The target is YgdB: MKAQGNSALGMVLIIMLTGGITLHASRDMLTQGMRGVADEQRFIQGFWQAQSALQWGLTLQWPEQPPLFCQQENQYGWQSCLQRTADDKGLLKGEDRTGEMALWRWVRVQGSTIHPLPQGWIDYCPLAASEQCF

The starting binder is an antibody Fv: VH: QVQLVQSGAEVKKPGASVKVSCKAFGYTFTSNLMHWVRQAPGQGLEWVGWIYPSIDYTRYAQKFQGRVTMTRDTSISTAYMELSRLRSDDTAVYYCARTKSYSNLRFDSWGQGTMVTVSS VL: DIQMTQSPSSVSASVGDRVTIACQASQYINMNVNWYQQRPGKAPQLLIYAADVLRSGVPSRFSGSGSGTDFTLTINSLQPEDFATYYCQQYLNMTATFGGGTKLEIK

Here is the predicted structure of the unmutated complex.
């Protein structure tokens, strides 16, 4: 009779210990999952900013003399850079505010204005040798 | 990994010139800006300028305009900084440093430094 | 030219303390600030870029904040290896200017 009382207390202690371990492990897994979501959100935000920087750069005027020139958007901090080439063409680079994410787009250069070429954005340097990309 | 190896210490007299070299390893030399930053003994950091090795394009801090020339040899992945008309207050450690991004000039790799001493 | 005024010039603190270092730009620079640690006899090392982004491999006790003209570097739970000089650096318009430095001494 009294052994059943001790066995019931022992089972309650085991259940409470097991529940504590399970709760701790569940919180650890949840924390790791939230870090993964945060990392994906930072990547998506960077990509959005780089695309926005490209579109914003298309609306700007660009000095005619320097072979490379960069302009920063004042509110969001993203940046657009124009590298002029030898055939009335340029490479427009859009970067997020941290410089970790970059997208490129070919443009036609007409004096201080630029116009998009049909290729759209690209996520790698398209120049023949990577040492020519800024 | 990225490594920047600089030339050895130099002792110069006032009025002379010095040319410091920086050889780059572990990345595409021509695709990144190379900077020069100096630090006088017991003093803070002072940016001298950068070179874009791909097109031999430079930008200098206003203080050094007319006295500094930055060049490179892309065949050996080496950048150079020449400072002319040296004065005693040009005594400093001269660092080369690389930036990967042009929109964020973060110096993520540094050379070991070159001590330049200007004394009569 | 953009000037970066860094304060304090030195600070003494104990292991475990929270330390805050300030940097003020002479004009609006958005979030274009980087922070460096320099140990004696060594080249500087990047800690934080774009005002608040921690470089990979830098301990999470380091953090940066600010925008416009006022920026801070914070070290929570100071460790013995954090004894060094710290510099802010602006990078607006593809130029660079360093602050005067803050020497952190551990009591």
């Amino acid at each position: 009779m009294k052994a059943q009382g001790n066995s019931a207390l022992g089972m309650v202690l085991i259940i409470m210990l097991t529940g504590g371990i399970t709760l701790h492990a569940s919180r650890d897994m949840l924390t790791q999952g939230m870090r993964g979501v945060a990392d994906e959100q930072r990547f998506i935000q960077g990509f959005w900013q780089a695309q926005s920087a490209l579109q914003w750069g298309l609306t700007l005027q660009w000095p005619e003399q320097p072979p490379l020139f960069c302009q920063q958007e004042n509110q969001y901090g993203w940046q657009s850079c124009l590298q002029r080439t030898a055939d009335d063409k340029g490479l427009l680079k859009g970067e997020d505010r941290t410089g970790e994410m970059a997208l490129w787009r070919w443009v036609r250069v007409q004096g201080s204005t630029i116009h998009p070429l049909p290729q759209g954005w690209i996520d790698y340097c398209p120049l023949a040798a990577s040492e020519q990309c800024f | 990994q990225v490594q920047l190896v600089q030339s050895g210490a130099e002792v110069k007299k006032p009025g002379a010139s010095v040319k410091v070299s920086c050889k780059a390893f572990g990345y595409t030399f021509t695709s990144n800006l190379m900077h020069w930053v100096r630090q006088a003994p017991g003093q803070g950091l002072e940016w001298v300028g950068w070179i874009y090795p791909s097109i031999d394009y430079t930008r200098y801090a206003q203080k050094f305009q007319g006295r500094v020339t930055m060049t490179r040899d892309t065949s050996i992945s080496t950048a150079y900084m020449e400072l002319s008309r040296l004065r005693s207050d040009d005594t400093a450690v001269y660092y080369c440093a690389r930036t990967k991004s042009y929109s964020n000039l973060r110096f993520d790799s540094w050379g070991q430094g070159t001590m330049v001493t200007v004394s009569s | 030219d953009i000037q970066m005024t860094q304060s304090p010039s030195s600070v003494s603190a104990s292991v475990g303390d929270r330390v805050t270092i300030a940097c003020q730009a002479s004009q609006y620079i958005n979030m274009n600030v980087n922070w460096y640690q320099q140990r004696p006899g060594k080249a500087p090392q990047l800690l934080i870029y774009a005002a608040d982004v921690l470089r990979s491999g830098v301990p999470s006790r380091f953090s940066g904040s600010g925008s416009g003209t006022d920026f801070t570097l914070t070290i929570n739970s100071l460790q013995p290896e954090d004894f060094a000089t710290y510099y802010c650096q602006q990078y607006l318009n593809m130029t660079a200017t360093f602050g005067g430095g803050t020497k952190l001494e551990i009591k």

The site on YgdB spans strand residues including L68, C70, Q79, C81 and E95, the loop from R97 to E100, and the C-terminal stretch from E131 to F134. Binder residues are marked HC (heavy chain) or LC (light chain), and unmarked residues belong to the target. Numbering is sequential along each chain and follows no antibody scheme. All structures and outcomes here are computed predictions, not laboratory measurements.

## Variant 1: HC R106K

In CDR-H3, HC R106 forms a salt bridge with E100 and a hydrogen bond to the backbone of T98. With lysine in its place, the variant ranks about the same, and the starting design stays. Lysine keeps the salt bridge but loses the hydrogen bond, suggesting that the charge matters more.

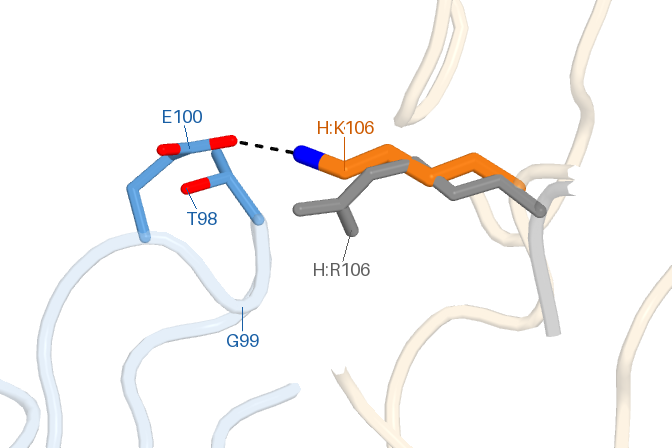
HC R106K beside T98, G99 and E100, with the old side chain gray, the new one orange and target residues blue. Each close-up shows one of several predicted models, with close polar atoms joined by dashes; some don't hold up in repeat predictions, and the text doesn't count them.

## Variant 2: HC S103A

HC S103, also in CDR-H3, rests against Q79 and hydrogen-bonds to E95. The swap to alanine ranks higher and is carried forward. Alanine keeps the Q79 contact without the hydrogen bond, while HC Y52 gains contact with Q83 and LC Y49 with T98. The serine's bond may not have repaid the cost of stripping water from its hydroxyl.

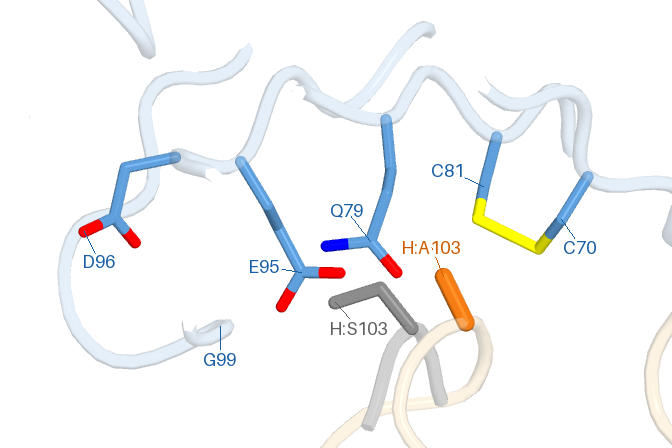
HC S103A among C70, Q79, C81 and E95.

## Variant 3: LC D52W

This swap puts tryptophan in CDR-L2, where LC D52 forms a salt bridge with R97. The variant is predicted to bind far more weakly and is dropped. The tryptophan cannot be placed reliably, so its contacts are unknown. Losing the charge pair and adding a bulky ring are both plausible causes.

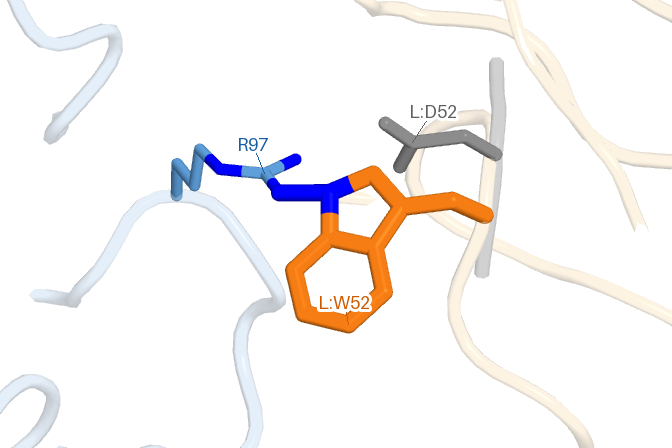
LC D52W beside R97.

## Variant 4: HC T28I and HC Y57N

HC T28 in CDR-H1 has no consistent target contact at this stage, while HC Y57 in CDR-H2 lies against P67. Together the swaps rank lower than the best design so far, and neither is kept.

Isoleucine also finds no lasting partner, and asparagine only grazes L68. CDR-H3 gains contacts, but HC Y52 loses its packing with Q83 and LC V53 with T98. Removing an aromatic ring from a proline is a likely cost, although the swaps are not tested separately.

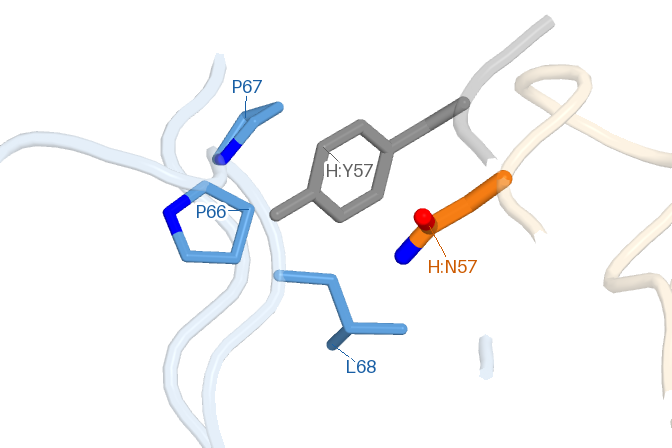
HC Y57N beside P66, P67 and L68.

## Variant 5: HC N104V

HC N104 in CDR-H3 only brushes Q79, R97 and T98. Valine here is predicted to bind more tightly, making this the best design so far. It settles against T98 and G99, while LC M94 gains F69 and LC V53 loses T98. In this version of CDR-H3, a compact nonpolar group probably fits the target loop better than a loosely engaged amide.

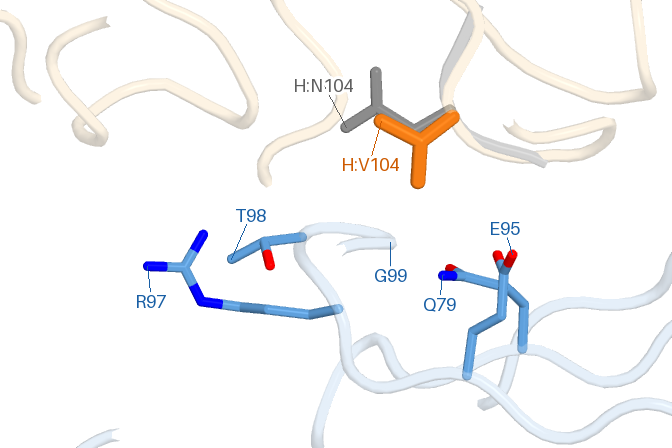
HC N104V with Q79, E95, R97, T98 and G99.

## Variant 6: LC Y28K

Lysine replaces LC Y28, a CDR-L1 residue in marginal contact with N74. The ranking is essentially unchanged, so tyrosine stays. Lysine makes no persistent contact, and LC N30 trades its hydrogen bond to the N74 backbone for one to Q72. The position appears peripheral.

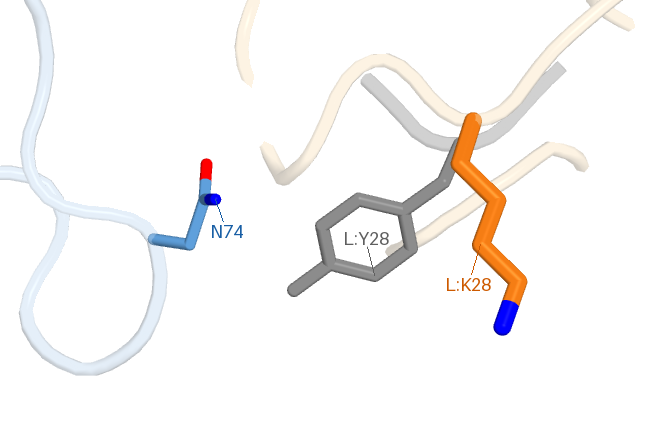
LC Y28K near N74.

## Variant 7: HC Y52T and HC V104I

HC Y52 in CDR-H2 lies against L68 and Q83 and hydrogen-bonds to the latter, while HC V104 meets T98 and G99. Predicted binding is weaker with the two swaps, and both are discarded.

Threonine scarcely reaches L68, isoleucine contacts Q79 and T98, and LC M94 loses contact with L68. The missing tyrosine ring and hydrogen bond seem the likelier cause, but a penalty from the larger isoleucine cannot be excluded.

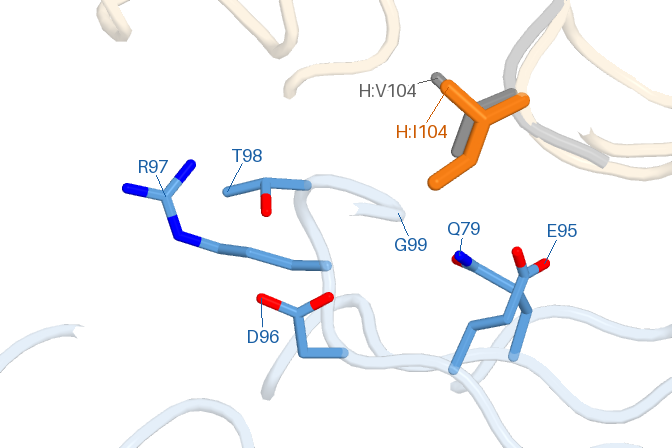
HC V104I with Q79 and the stretch from E95 to G99.

## Variant 8: HC S54N and HC Y102P

HC S54 in CDR-H2 now only skims E131 and Q132, whereas HC Y102 in CDR-H3 leans on L68 and F134. This pair of swaps ranks higher, and both are carried forward.

Asparagine stays at the fringe, near Q83 and Q132. Proline nestles against C70, C81 and F134, and HC V104 gains Q79. Its compact ring may suit this nonpolar patch while stiffening the loop, though neither swap can be credited alone.

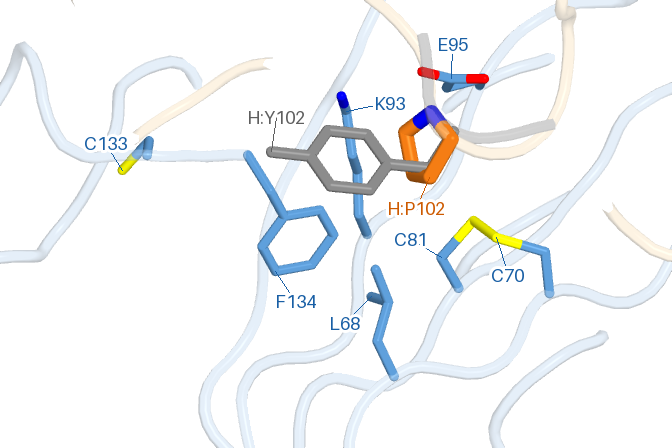
HC Y102P among L68, C70, C81 and F134.

## Variant 9: HC R106K

The lysine swap returns in the altered CDR-H3, where HC R106 still engages E100 and the T98 backbone. It ranks level with the best design so far, and arginine is retained. This time lysine preserves both interactions, which suggests that either positive side chain can serve.

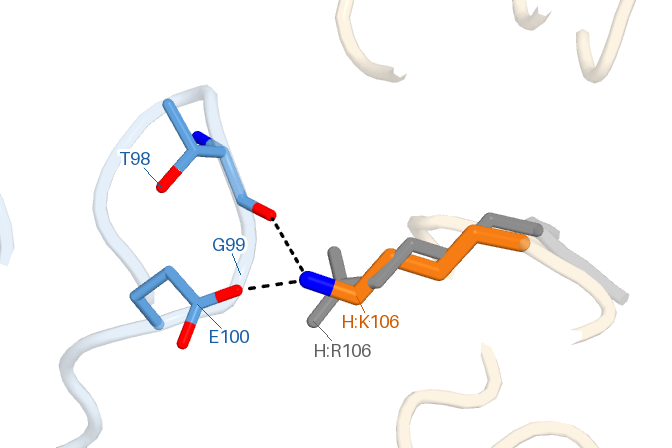
HC R106K beside T98, G99 and E100.

## Variant 10: HC K100R

HC K100 in CDR-H3 makes only glancing contact with K93. Arginine leaves predicted binding much as it was and is not adopted. It brushes K93 and F134, and HC P102 gains L68. Exchanging one loosely engaged positive group for another probably changes little.

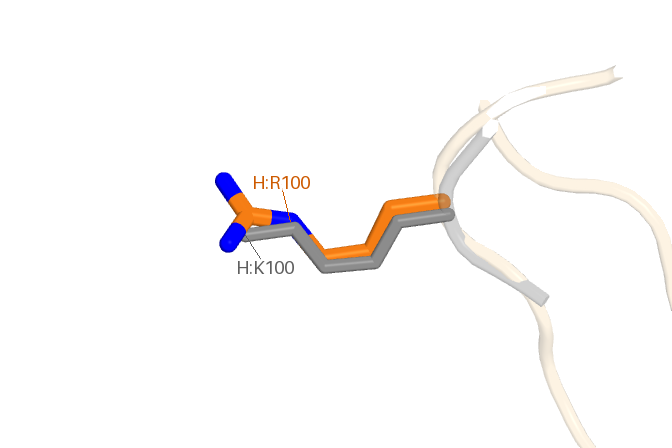
HC K100R, with no target residue close enough to be drawn.

## Variant 11: HC M34I

HC M34 in CDR-H1 has no regular contact with the target. The isoleucine variant ranks about the same, so methionine remains. Isoleucine is no more engaged, which may explain the tolerance, and a contact gained between HC P102 and L68 brings no evident benefit.

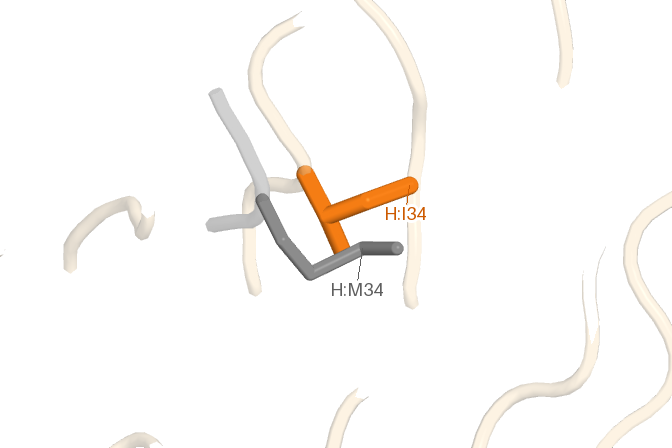
HC M34I, with no target residue near enough to show.

## Variant 12: HC T28N

In the best design so far, HC T28 rests against E131. Swapping it for asparagine makes no clear difference to the ranking, and threonine stays. Asparagine lightly touches S130 and E131, and HC S31 loses its hydrogen bond to the E131 backbone. This edge of the interface seems to tolerate some loosening.

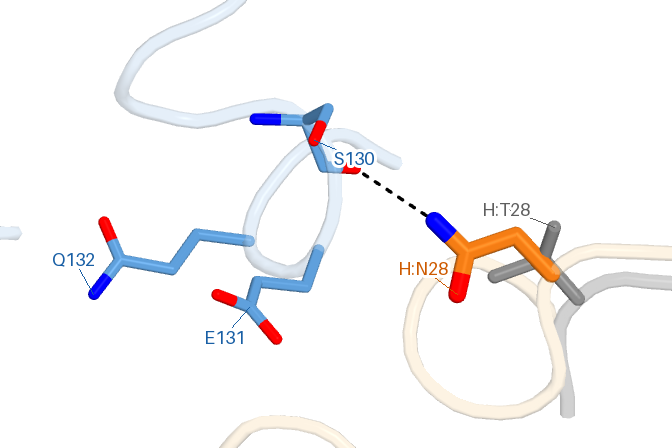
HC T28N near S130, E131 and Q132.

## Variant 13: HC T28Y

The same threonine beside E131 now becomes tyrosine. Predicted binding is similar, and the swap is not kept. The ring reaches both E131 and Q132, while HC S31 loses its hydrogen bond to the C133 backbone. Gain and loss may cancel, or the position may simply contribute little.

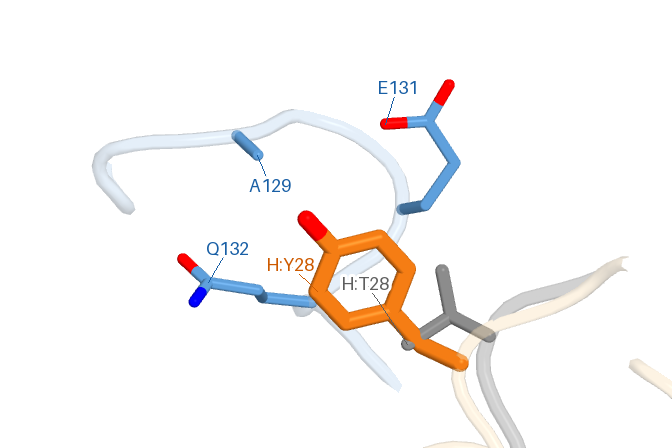
HC T28Y near A129, E131 and Q132.

## Variant 14: HC V104N and LC M94Q

HC V104 contacts Q79, T98 and G99, and LC M94 in CDR-L3 lies across L68, F69 and C70. With both swaps, the variant ranks on a par with the best design so far and does not replace it.

Asparagine now hydrogen-bonds to Q79 and E95 and touches G99. Glutamine keeps F69 and C70 and adds a hydrogen bond to the C70 backbone. Asparagine may be better satisfied in the proline-containing loop than it was earlier, or glutamine may offset a loss.

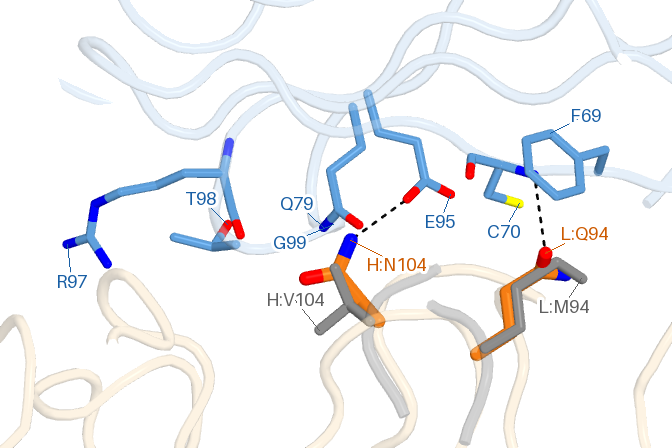
HC V104N and LC M94Q with F69, C70, Q79, E95 and G99.

## Variant 15: HC M34I and HC V104A

Isoleucine again replaces the unengaged HC M34, while alanine replaces the valine that meets Q79, T98 and G99. The ranking holds steady, and neither swap is taken up. Isoleucine stays out of contact, alanine only grazes its neighbours, and HC T28 and HC S31 lose contacts with E131. The contacts do not explain why these losses cost so little.

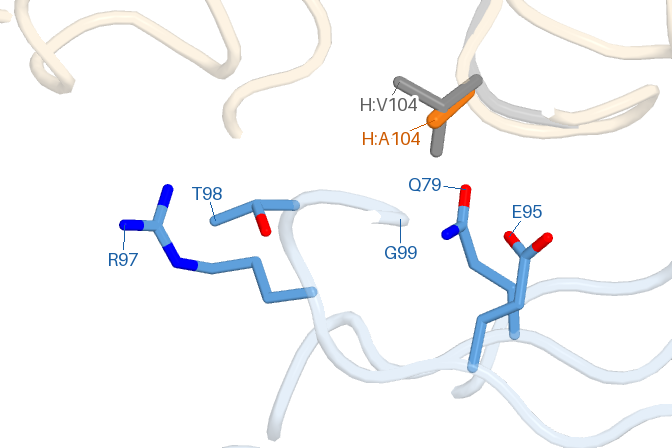
HC V104A with Q79, E95, R97, T98 and G99.

## The resulting design

The best design overall carries HC S54N, HC Y102P, HC S103A and HC N104V. It ranks far higher than the start, and its interface is predicted with confidence.

Its sequence is: VH: QVQLVQSGAEVKKPGASVKVSCKAFGYTFTSNLMHWVRQAPGQGLEWVGWIYPNIDYTRYAQKFQGRVTMTRDTSISTAYMELSRLRSDDTAVYYCARTKSPAVLRFDSWGQGTMVTVSS VL: DIQMTQSPSSVSASVGDRVTIACQASQYINMNVNWYQQRPGKAPQLLIYAADVLRSGVPSRFSGSGSGTDFTLTINSLQPEDFATYYCQQYLNMTATFGGGTKLEIK

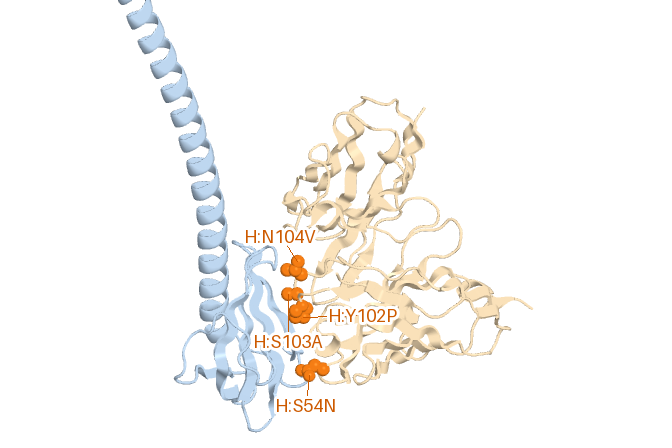
The final complex, with YgdB pale blue, the binder pale orange and the side chains that differ from the start as orange spheres.

The predictions favor compact, largely nonpolar residues in the middle of CDR-H3: proline at HC 102 against C70, C81 and F134 (tested only alongside HC S54N), and alanine at HC 103 against C70 and Q79. Valine suits HC 104, although asparagine and alanine are tolerated in paired swaps once the proline is present.

Around this center, the favored design places aromatic rings at HC 52 and HC 57 over P67, L68 and their neighbours, an acidic residue at LC 52 opposite R97, and arginine or lysine at HC 106 opposite E100. The swaps tried at HC 28, HC 34, HC 100 and LC 28 offer no predicted gain. The predictions caution against shrinking the CDR-H2 tyrosines, on the evidence of paired swaps, and most strongly against replacing the acidic partner of R97 with a bulky aromatic side chain.